The target is an RNA-binding S4 domain-containing protein from Pseudomonadota, and the sequence shown may be one domain of it.

Target sequence: MNDDAETRIDKWLWAARFFKTRGLAKTAIDGGHVHINGTRAKPARCVHPGDTLDLTIGERKITLVVAGLSNTRGPAPVAQQLYAETPESLARAEAARAERRLGQPVRTGGRPTKRDRRAIHRFNEGADR

Starting design, an 89-residue helical minibinder: SLLDELMLRSLESWFNIVRFQIKKRDKDMAAELRKEFNEAKKTKDPKERIDKMFDVIDKFIERLARLSSRFAGFRDNFREIFAKYRESQ

Folding the sequences together gives this model.
């Protein structure tokens, strides 16, 4: 049982705790929600350190670099060592959070300023490469 | 700035991952990495801190790739990300 052996992407996604089961991971891959190095993934495709994955999970778009392989699903701190999320992906998540807050009708003058929205969107555009 | 803060968080994540992989193979090298990274984090200026933290990780990610060639792509992606950050400054 060599944890450094080849790992199928469906198993890896489960081991990294992006999906609760391999079946759910396979369904997401078959639905086109997983890309590896810019190409739509198939469940049997193997992953290696350095591969870039683009995941769509619900409304979240996550870009990560594979750092380690695992054929077992450990606790969250161990799973988090299997990958590194890119700064651009983190920036997308922050921009999305800011947009959700701006869309909530909560207070007098609750509309965001054009300046605030432009700054967040401009940053997000630069990060989406 | 927000980008600087996100880059600092990303560099911490890369450090933890590189240290974890090195520790499996060479505990003394992992300790060297931790010591040097902690020194880089003491830098007061955020942009200088980012550069120093990057330089430490770059040194040890290269060593990791020499210990196991499967990490060559991981190293190359790290370097590409930082090059993009520098171009944005």
């Amino acid at each position: 049982m060599n944890d450094d052996a080849e790992t199928r992407i469906d198993k890896w996604l489960w081991a990294a705790r992006f999906f609760k089961t391999r079946g759910l991971a396979k369904t997401a891959i078959d639905g086109g929600h997983v890309h590896i190095n810019g190409t739509r993934a198939k469940p049997a495709r193997c992953v290696h350190p350095g591969d870039t994955l683009d995941l769509t999970i619900g409304e979240r778009k996550i870009t990560l670099v594979v750092a380690g392989l695992s054929n077992t699903r450990g606790p969250a701190p161990v799973a988090q060592q299997l990958y590194a999320e890119t700064p651009e992906s983190l920036a997308r998540a922050e921009a999305a959070r800011a947009e959700r807050r701006l869309g909530q009708p909560v207070r007098t003058g609750g509309r965001p300023t054009k300046r605030d929205r432009r700054a967040i969107h401009r940053f997000n555009e630069g990060a989406d490469r | 700035s927000l980008l600087d803060e996100l880059m600092l968080r990303s560099l911490e994540s890369w450090f933890n991952i590189v240290r974890f992989q090195i520790k499996k193979r060479d505990k003394d090298m992992a300790a060297e990495l931790r010591k040097e990274f902690n020194e880089a984090k003491k830098t007061k200026d955020p942009k200088e801190r980012i550069d120093k933290m990057f330089d430490v990780i770059d040194k040890f990610i290269e060593r990791l790739a020499r210990l196991s060639s499967r990490f060559a792509g991981f190293r190359d992606n790290f370097r590409e990300i930082f090059a993009k950050y520098r171009e944005s400054q």

The site spanned the target's strand residues Val65, Val66 and Ala84, a helical stretch around Pro87 and Ala91, and loops bearing Asp4, Pro49 and Ala67. The binder faced it with helices 1 and 4. All structures and binding effects here are model predictions, not experimental findings.

## Candidate 1

Four binder swaps came together: leucine 3 to methionine, arginine 25 to methionine, phenylalanine 74 to tyrosine and glutamate 87 to arginine. Leu3 had touched the target's Phe123, Arg25 had grazed its Asp4, and Phe74 had covered its Val65, Val66 and Ala67; Glu87 had no partner.

The modelled interface deteriorated sharply against the start, which remained the running best. Tyr74 kept the old contacts and added the target's Gly50, Met3 moved to its Pro87, and the binder's Arg70 lost its salt bridge to Asp4. A hydroxyl may be unwelcome on that nonpolar patch, but no swap was isolated.

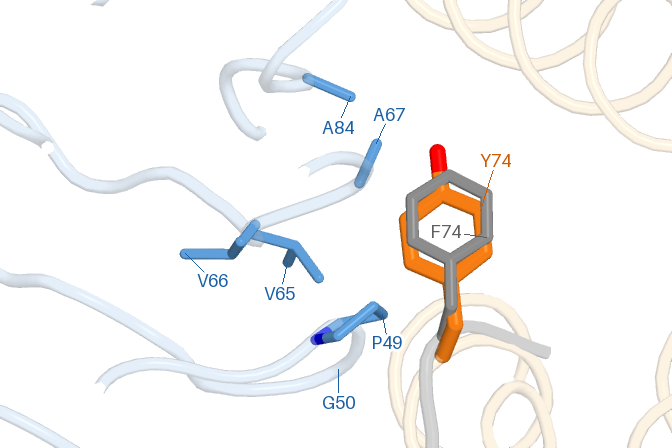
Phenylalanine 74 to tyrosine near the target's Val65, Val66 and Ala67, with the old side chain gray, the new one orange and target residues blue. Here and below, any dashes link polar atoms that lie close in one sampled model; only those that persist from model to model count as bonds in the text.

## Candidate 2

Serine 10 to glutamate changed a helix 1 residue lying against the target's Pro87. The candidate scored far below the running best, and no reliable binding arrangement emerged. Probably a longer, charged side chain could not fit so close to the proline ring.

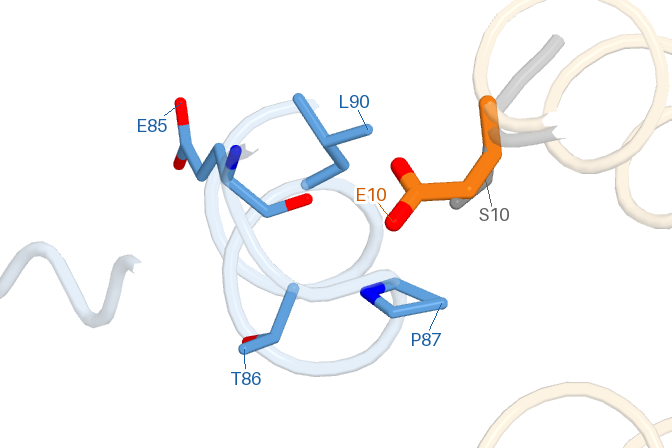
Serine 10 to glutamate beside the target's Glu85 and Pro87.

## Candidate 3

This candidate combined leucine 6 to isoleucine, isoleucine 17 to histidine, isoleucine 81 to lysine and glutamate 87 to methionine. On the target, Leu6 had touched Ala91, Ile17 had met Ala67, Gln81 and Ala84, and Ile81 had met Pro87.

It fell far below the running best and could not be placed with confidence. Putting polar side chains into two hydrophobic contacts is a plausible cause.

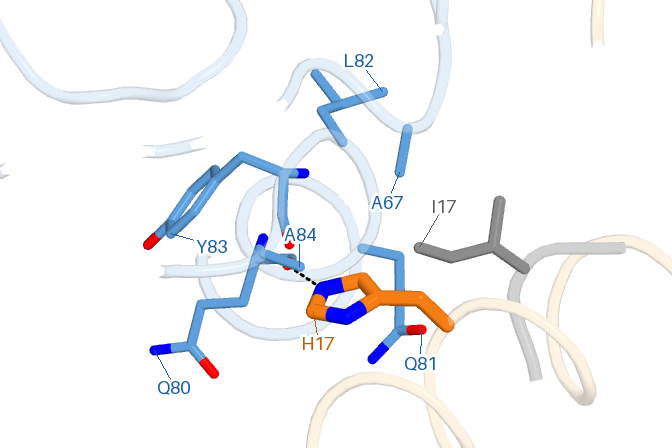
Isoleucine 17 to histidine near the target's Ala67, Gln81 and Ala84.

## Candidate 4

Leucine 3 to tryptophan, isoleucine 17 to aspartate and glutamine 21 to phenylalanine all lay in helix 1. Leu3 and Ile17 had the partners just described, while Gln21 brushed the target's Ala67 and Gly68.

The modelled interface deteriorated greatly, leaving the placement uncertain. Burying aspartate against alanines would be costly, though either new aromatic ring could also have interfered.

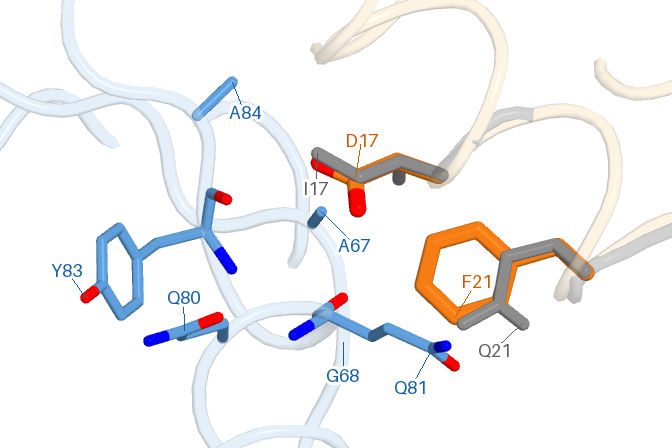
Isoleucine 17 to aspartate and glutamine 21 to phenylalanine, laid onto the earlier pose near the target's Ala67, Gly68 and Ala84.

## Candidate 5

Phenylalanine 71 to leucine replaced a helix 4 ring resting on the target's Pro49. This scored below the running best. Leucine still reached Pro49, but the binder's Arg70 no longer did, and Gln21 gained a hydrogen bond to the target's Ala67 backbone. The shorter side chain probably covered the proline less well.

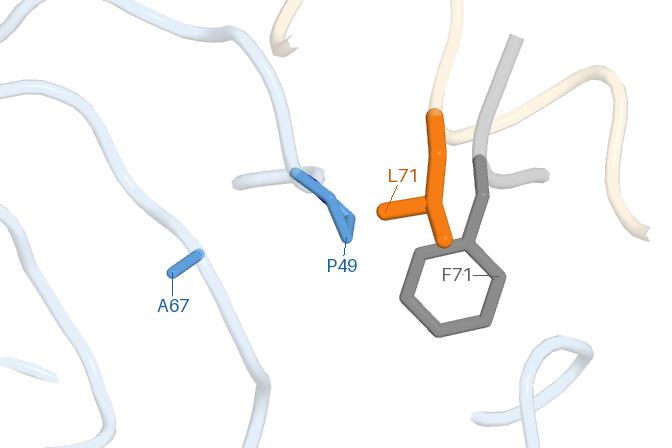
Phenylalanine 71 to leucine beside the target's Pro49 and Ala67.

## Candidate 6

Serine 13 to glutamine and phenylalanine 20 to tyrosine accompanied phenylalanine 71 to arginine. The old residues had, respectively, grazed the target's Ala84, leaned on its Gln81 and covered its Pro49.

The modelled interface improved, and all three swaps entered the new running best. Gln13 hydrogen-bonded to the target's Glu85 backbone, and Tyr20 stayed on Gln81. Arg71 kept Pro49, bonded to the Ala67 backbone and formed a salt bridge with Asp4, while Arg70 lost its own. Arginine's long stem and charged tip seem suited to a proline beside an acid, though the credit cannot be divided.

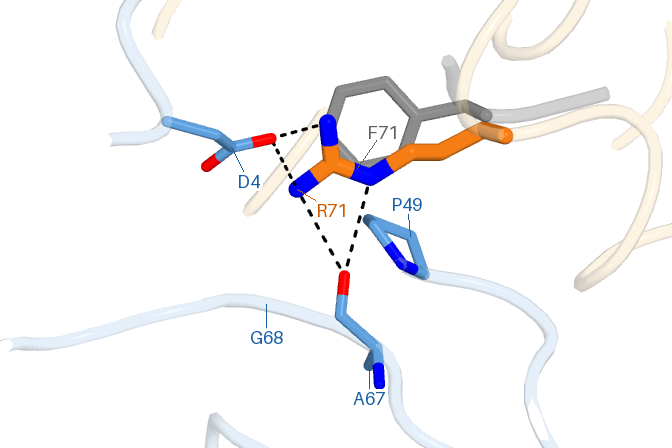
Phenylalanine 71 to arginine among the target's Asp4, Pro49 and Ala67.

## Candidate 7

The swaps were leucine 6 to tryptophan, isoleucine 17 to methionine, phenylalanine 82 to valine and glutamate 87 to histidine. Leu6 had lain against the target's Leu90, Ala91 and Glu94, and Ile17 against its Ala84; the others had no steady partner.

The candidate scored far below the running best, with no dependable docking. Tryptophan may have been too bulky against the target helix, among other possible causes.

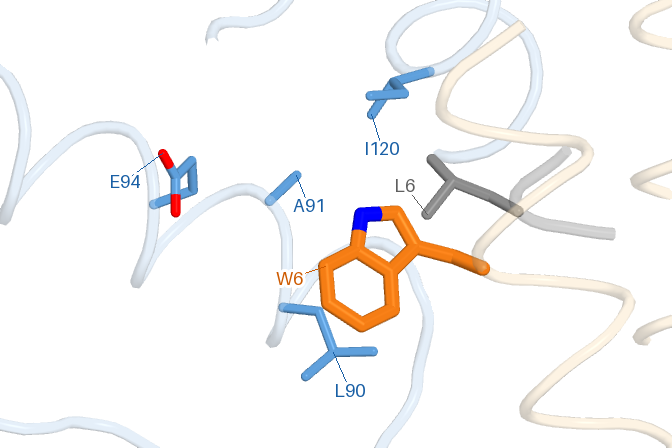
Leucine 6 to tryptophan near the target's Leu90, Ala91 and Glu94.

## Candidate 8

Glutamine 13 to lysine altered the residue touching the target's Ala84 and bonding to its Glu85 backbone. The modelled interface was essentially unchanged in quality, and glutamine stayed. Lysine made no lasting contact, which suggests that the hydrogen bond contributed little.

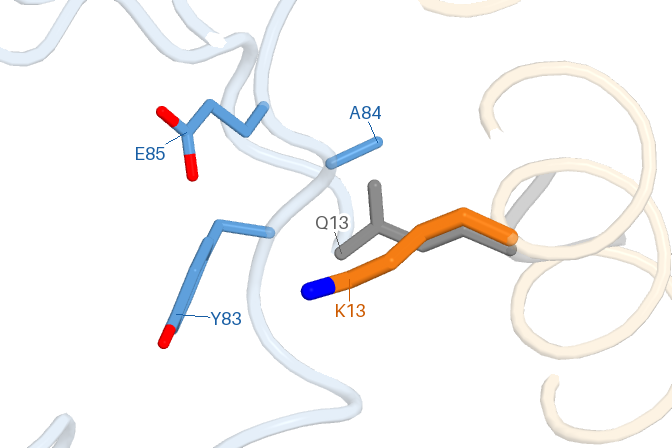
Glutamine 13 to lysine near the target's Ala84 and Glu85.

## Candidate 9

Tryptophan 14 to methionine came with arginine 71 to aspartate and serine 88 to tryptophan. Trp14 had covered the target's Val65 and Ala84, Arg71 had engaged its Asp4, Pro49 and Ala67, and Ser88 had skimmed its Phe123.

A steep deterioration followed, and the model found no convincing complex. Aspartate would be expected to repel Asp4, and methionine offers less surface than tryptophan; either could explain it.

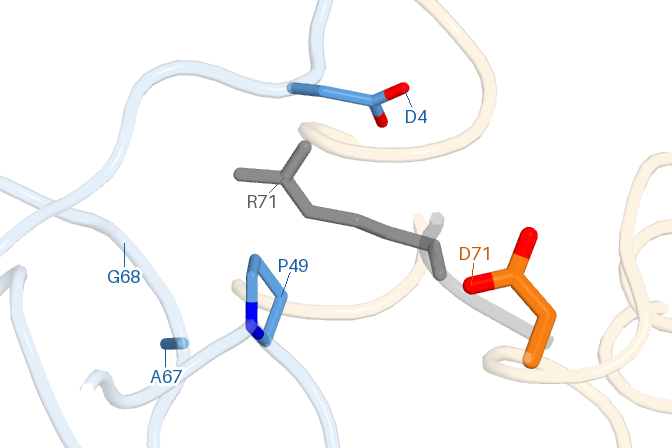
Arginine 71 to aspartate near the target's Asp4 and Pro49.

## Candidate 10

Leucine 6 to proline, asparagine 16 to leucine and arginine 70 to phenylalanine were tried together. Leu6 had met the target helix around Ala91, Asn16 had brushed its Gln81, and Arg70 had bonded to its Asp4 backbone.

This scored far below the running best, and the binder shifted. Pro6 touched the target's Pro87, Leu90 and Ala91, Leu16 had no partner, and Phe70 met Pro49 and bonded through its backbone to Asp3. The binder's Arg71 lost Pro49, and Lys24 lost its salt bridge to Asp3. Proline may have distorted helix 1.

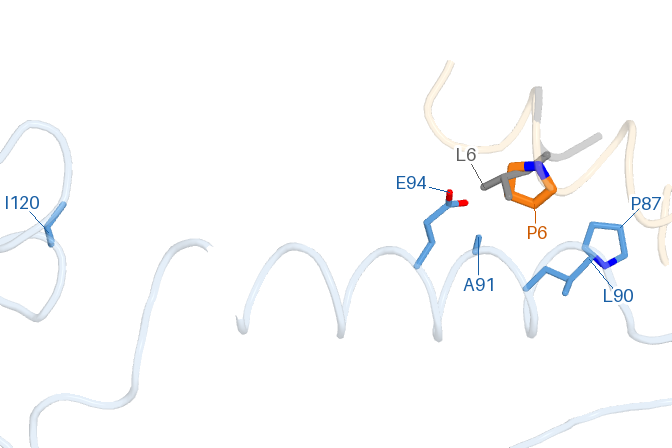
Leucine 6 to proline near the target's Pro87, Leu90 and Ala91.

## Candidate 11

Glycine 73 to asparagine added a side chain where helix 4 just reached the target's Gly50. The modelled interface deteriorated. Asn73 pressed against Gly50, while the binder's Leu3 lost the target's Phe123 and Lys24 lost Asp3. The added bulk perhaps nudged the binder away from those partners.

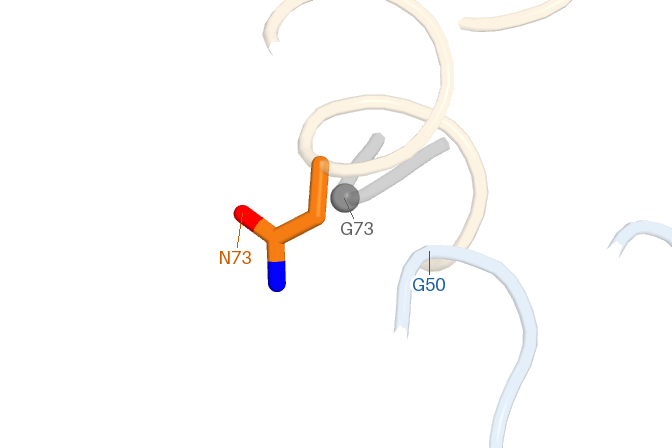
Glycine 73 to asparagine beside the target's Gly50.

## Candidate 12

Asparagine 16 to isoleucine changed a residue in only light contact with the target's Gln81. It scored far below the running best and yielded no trustworthy placement. So slight a contact does not explain the loss.

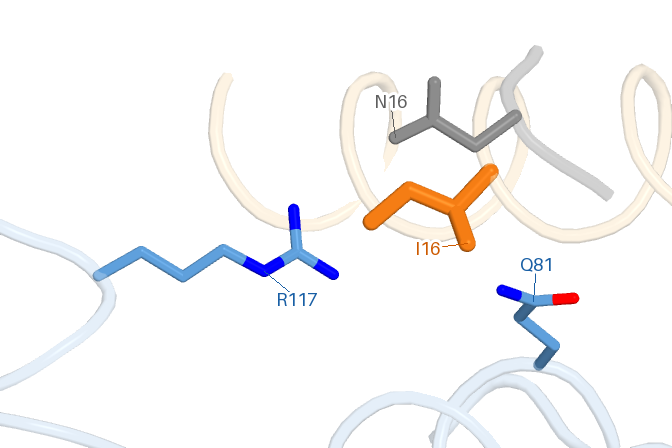
Asparagine 16 to isoleucine near the target's Gln81 and Arg117.

## Candidate 13

Lysine 84 to tyrosine replaced the helix 4 partner in a salt bridge with the target's Glu88. The modelled interface deteriorated severely, and the docking became uncertain. Lost charge or added bulk could have been responsible.

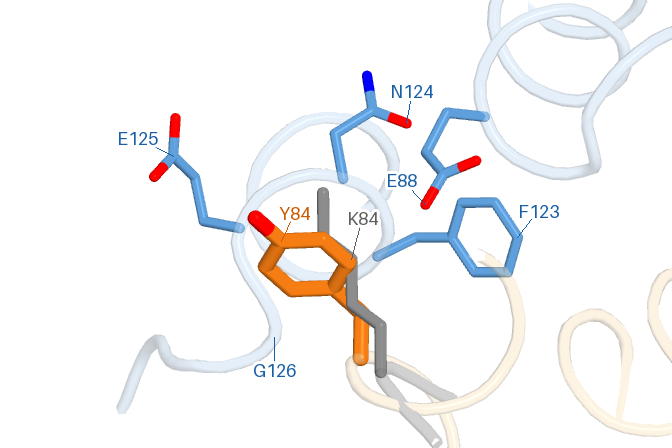
Lysine 84 to tyrosine near the target's Glu88 and Phe123.

## Candidate 14

Phenylalanine 15 to alanine trimmed a helix 1 residue with no steady target contact. The candidate scored above the running best and replaced it.

Ala15 made no contact either. The binder's Lys84 traded the target's Glu88 for Ala127, while Leu6 and Arg9 lost Glu94. These changes do not explain the gain, but they suggest that the Lys84 salt bridge itself was dispensable.

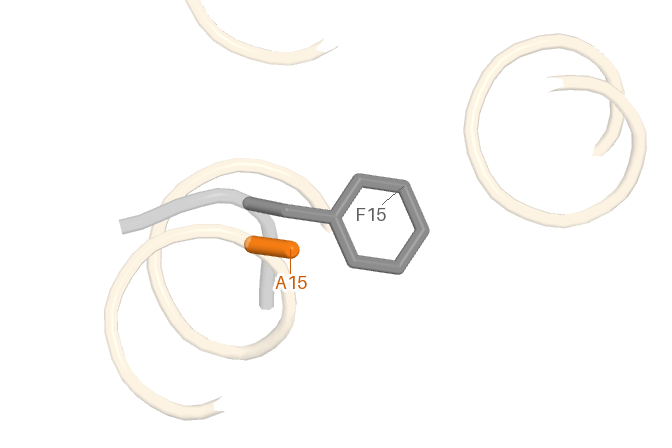
Phenylalanine 15 to alanine, with no target residue close enough to draw.

## Candidate 15

This candidate carried isoleucine 17 to proline, methionine 53 to glutamate, arginine 70 to methionine and asparagine 77 to threonine. Ile17 had touched the target's Tyr83 and Ala84, Arg70 its Asp4, and Asn77 its Val65 and Gly50 backbone; Met53 had no partner.

It scored far below the running best, without a credible binding position. A proline in the middle of helix 1 is the likeliest, though unisolated, cause.

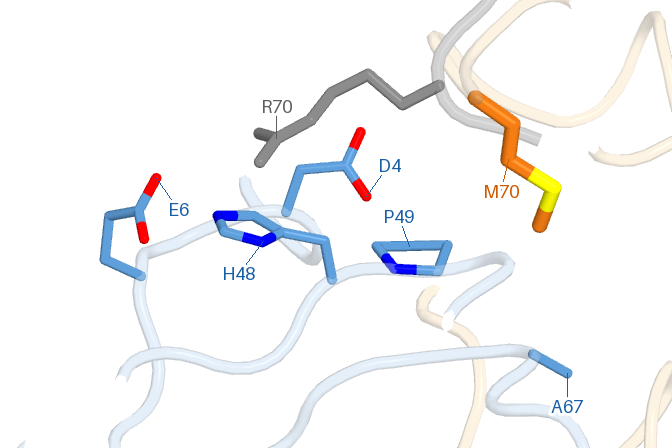
Arginine 70 to methionine, laid onto the earlier pose near the target's Asp4 and Pro49.

## Candidate 16

Leucine 6, arginine 19, asparagine 77 and serine 88 each went to alanine. Leu6 had touched the target's Leu90, Ala91 and Ile120, Asn77 had bonded to its Gly50 backbone, and Ser88 had grazed its Phe123; Arg19 had no partner.

The modelled interface improved, making this the running best. Ala6 met the target's Pro87, Leu90 and Ala91, and Ala77 rested on Val65. The binder's Ser10 gained a bond to the Glu85 backbone and Phe74 reached Pro49, though Arg71 lost its Ala67 bond. Smaller side chains may have let the helices settle closer.

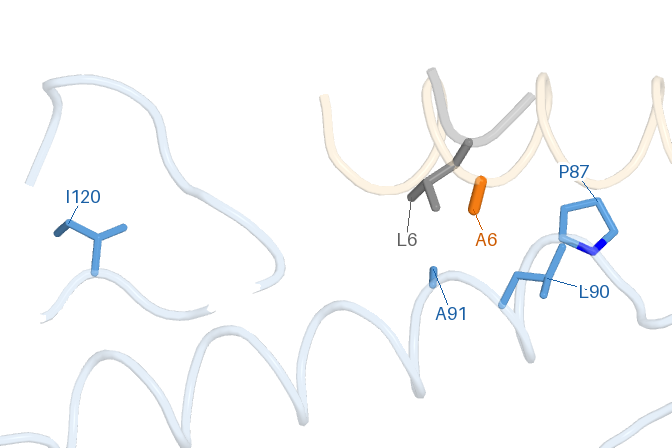
Leucine 6 to alanine near the target's Pro87, Leu90 and Ala91.

## Candidate 17

Leucine 3 to methionine and alanine 6 to glycine joined glutamate 5 to arginine and serine 68 to asparagine. Leu3 had touched the target's Pro87, Ala6 its Pro87, Leu90 and Ala91, and Ser68 had brushed its Asp4; Glu5 had no partner.

The result scored above the running best, and all four swaps were kept. Met3 reached the target's Pro87 and Glu88, Gly6 only skimmed the helix, and the binder's Arg9 regained its salt bridge to Glu94. Closer seating is again plausible. Met3 had also appeared in candidate 1, so its own value remains uncertain.

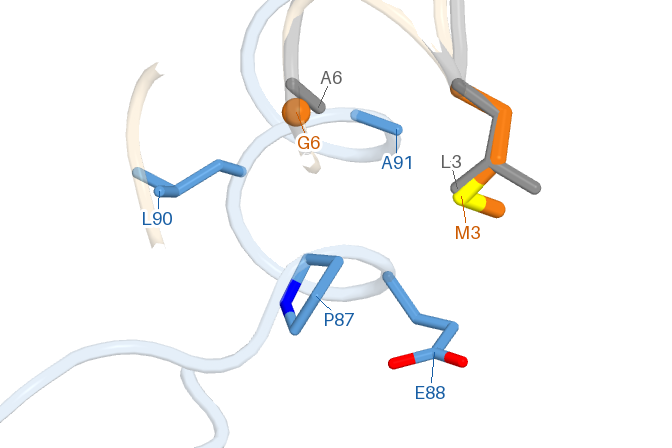
Leucine 3 to methionine and alanine 6 to glycine near the target's Pro87, Glu88 and Ala91.

## Candidate 18

Arginine 70 to serine changed a residue then salt-bridged to the target's Asp4. The candidate scored level with the running best, and arginine stayed. Ser70 hydrogen-bonded to Asp4, and the binder's Arg71 regained the Ala67 backbone, perhaps compensating for the lost charge.

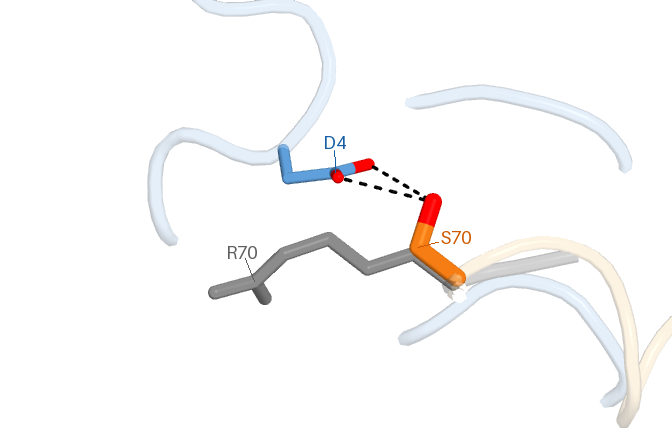
Arginine 70 to serine beside the target's Asp4.

## What the target wants

Candidate 17 was best overall, carrying forward swaps from candidates 6, 14 and 16. Its confidently predicted interface scored far above the start.

Final design: SLMDRGMLRSLEQWANIVAYQIKKRDKDMAAELRKEFNEAKKTKDPKERIDKMFDVIDKFIERLARLNSRRAGFRDAFREIFAKYREAQ

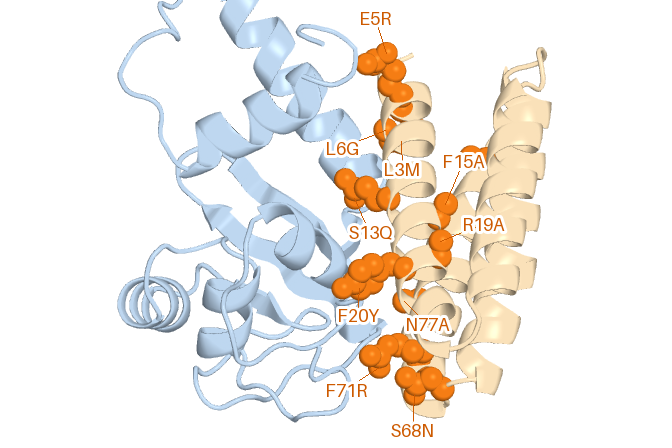
The final complex, target pale blue and binder pale orange, with side chains that differ from the start as orange spheres.

The predictions favor a hydrophobic center, with the binder's Trp14, Ile17 and Phe74 covering the target's Val65, Ala67 and Ala84, although none was varied alone. The binder's Met3, Met7, Phe82 and Tyr85 gathered around the target's Pro87. Small residues seem preferred where the helices approach closely, at binder positions 6, 10, 73 and 77.

At the rim, the predictions favor positive side chains facing acids: the binder's Arg71 and Lys24 toward the target's Asp3 and Asp4 loop, and Arg9 toward its Glu94. Binder positions 13 and 70 each tolerated another polar residue.

They argue against glutamate at binder position 10, isoleucine at 16, leucine at 71, asparagine at 73 and tyrosine at 84. Less certainly, because these came in groups, they disfavor prolines in helix 1, polar residues at 17 and an acid at 71.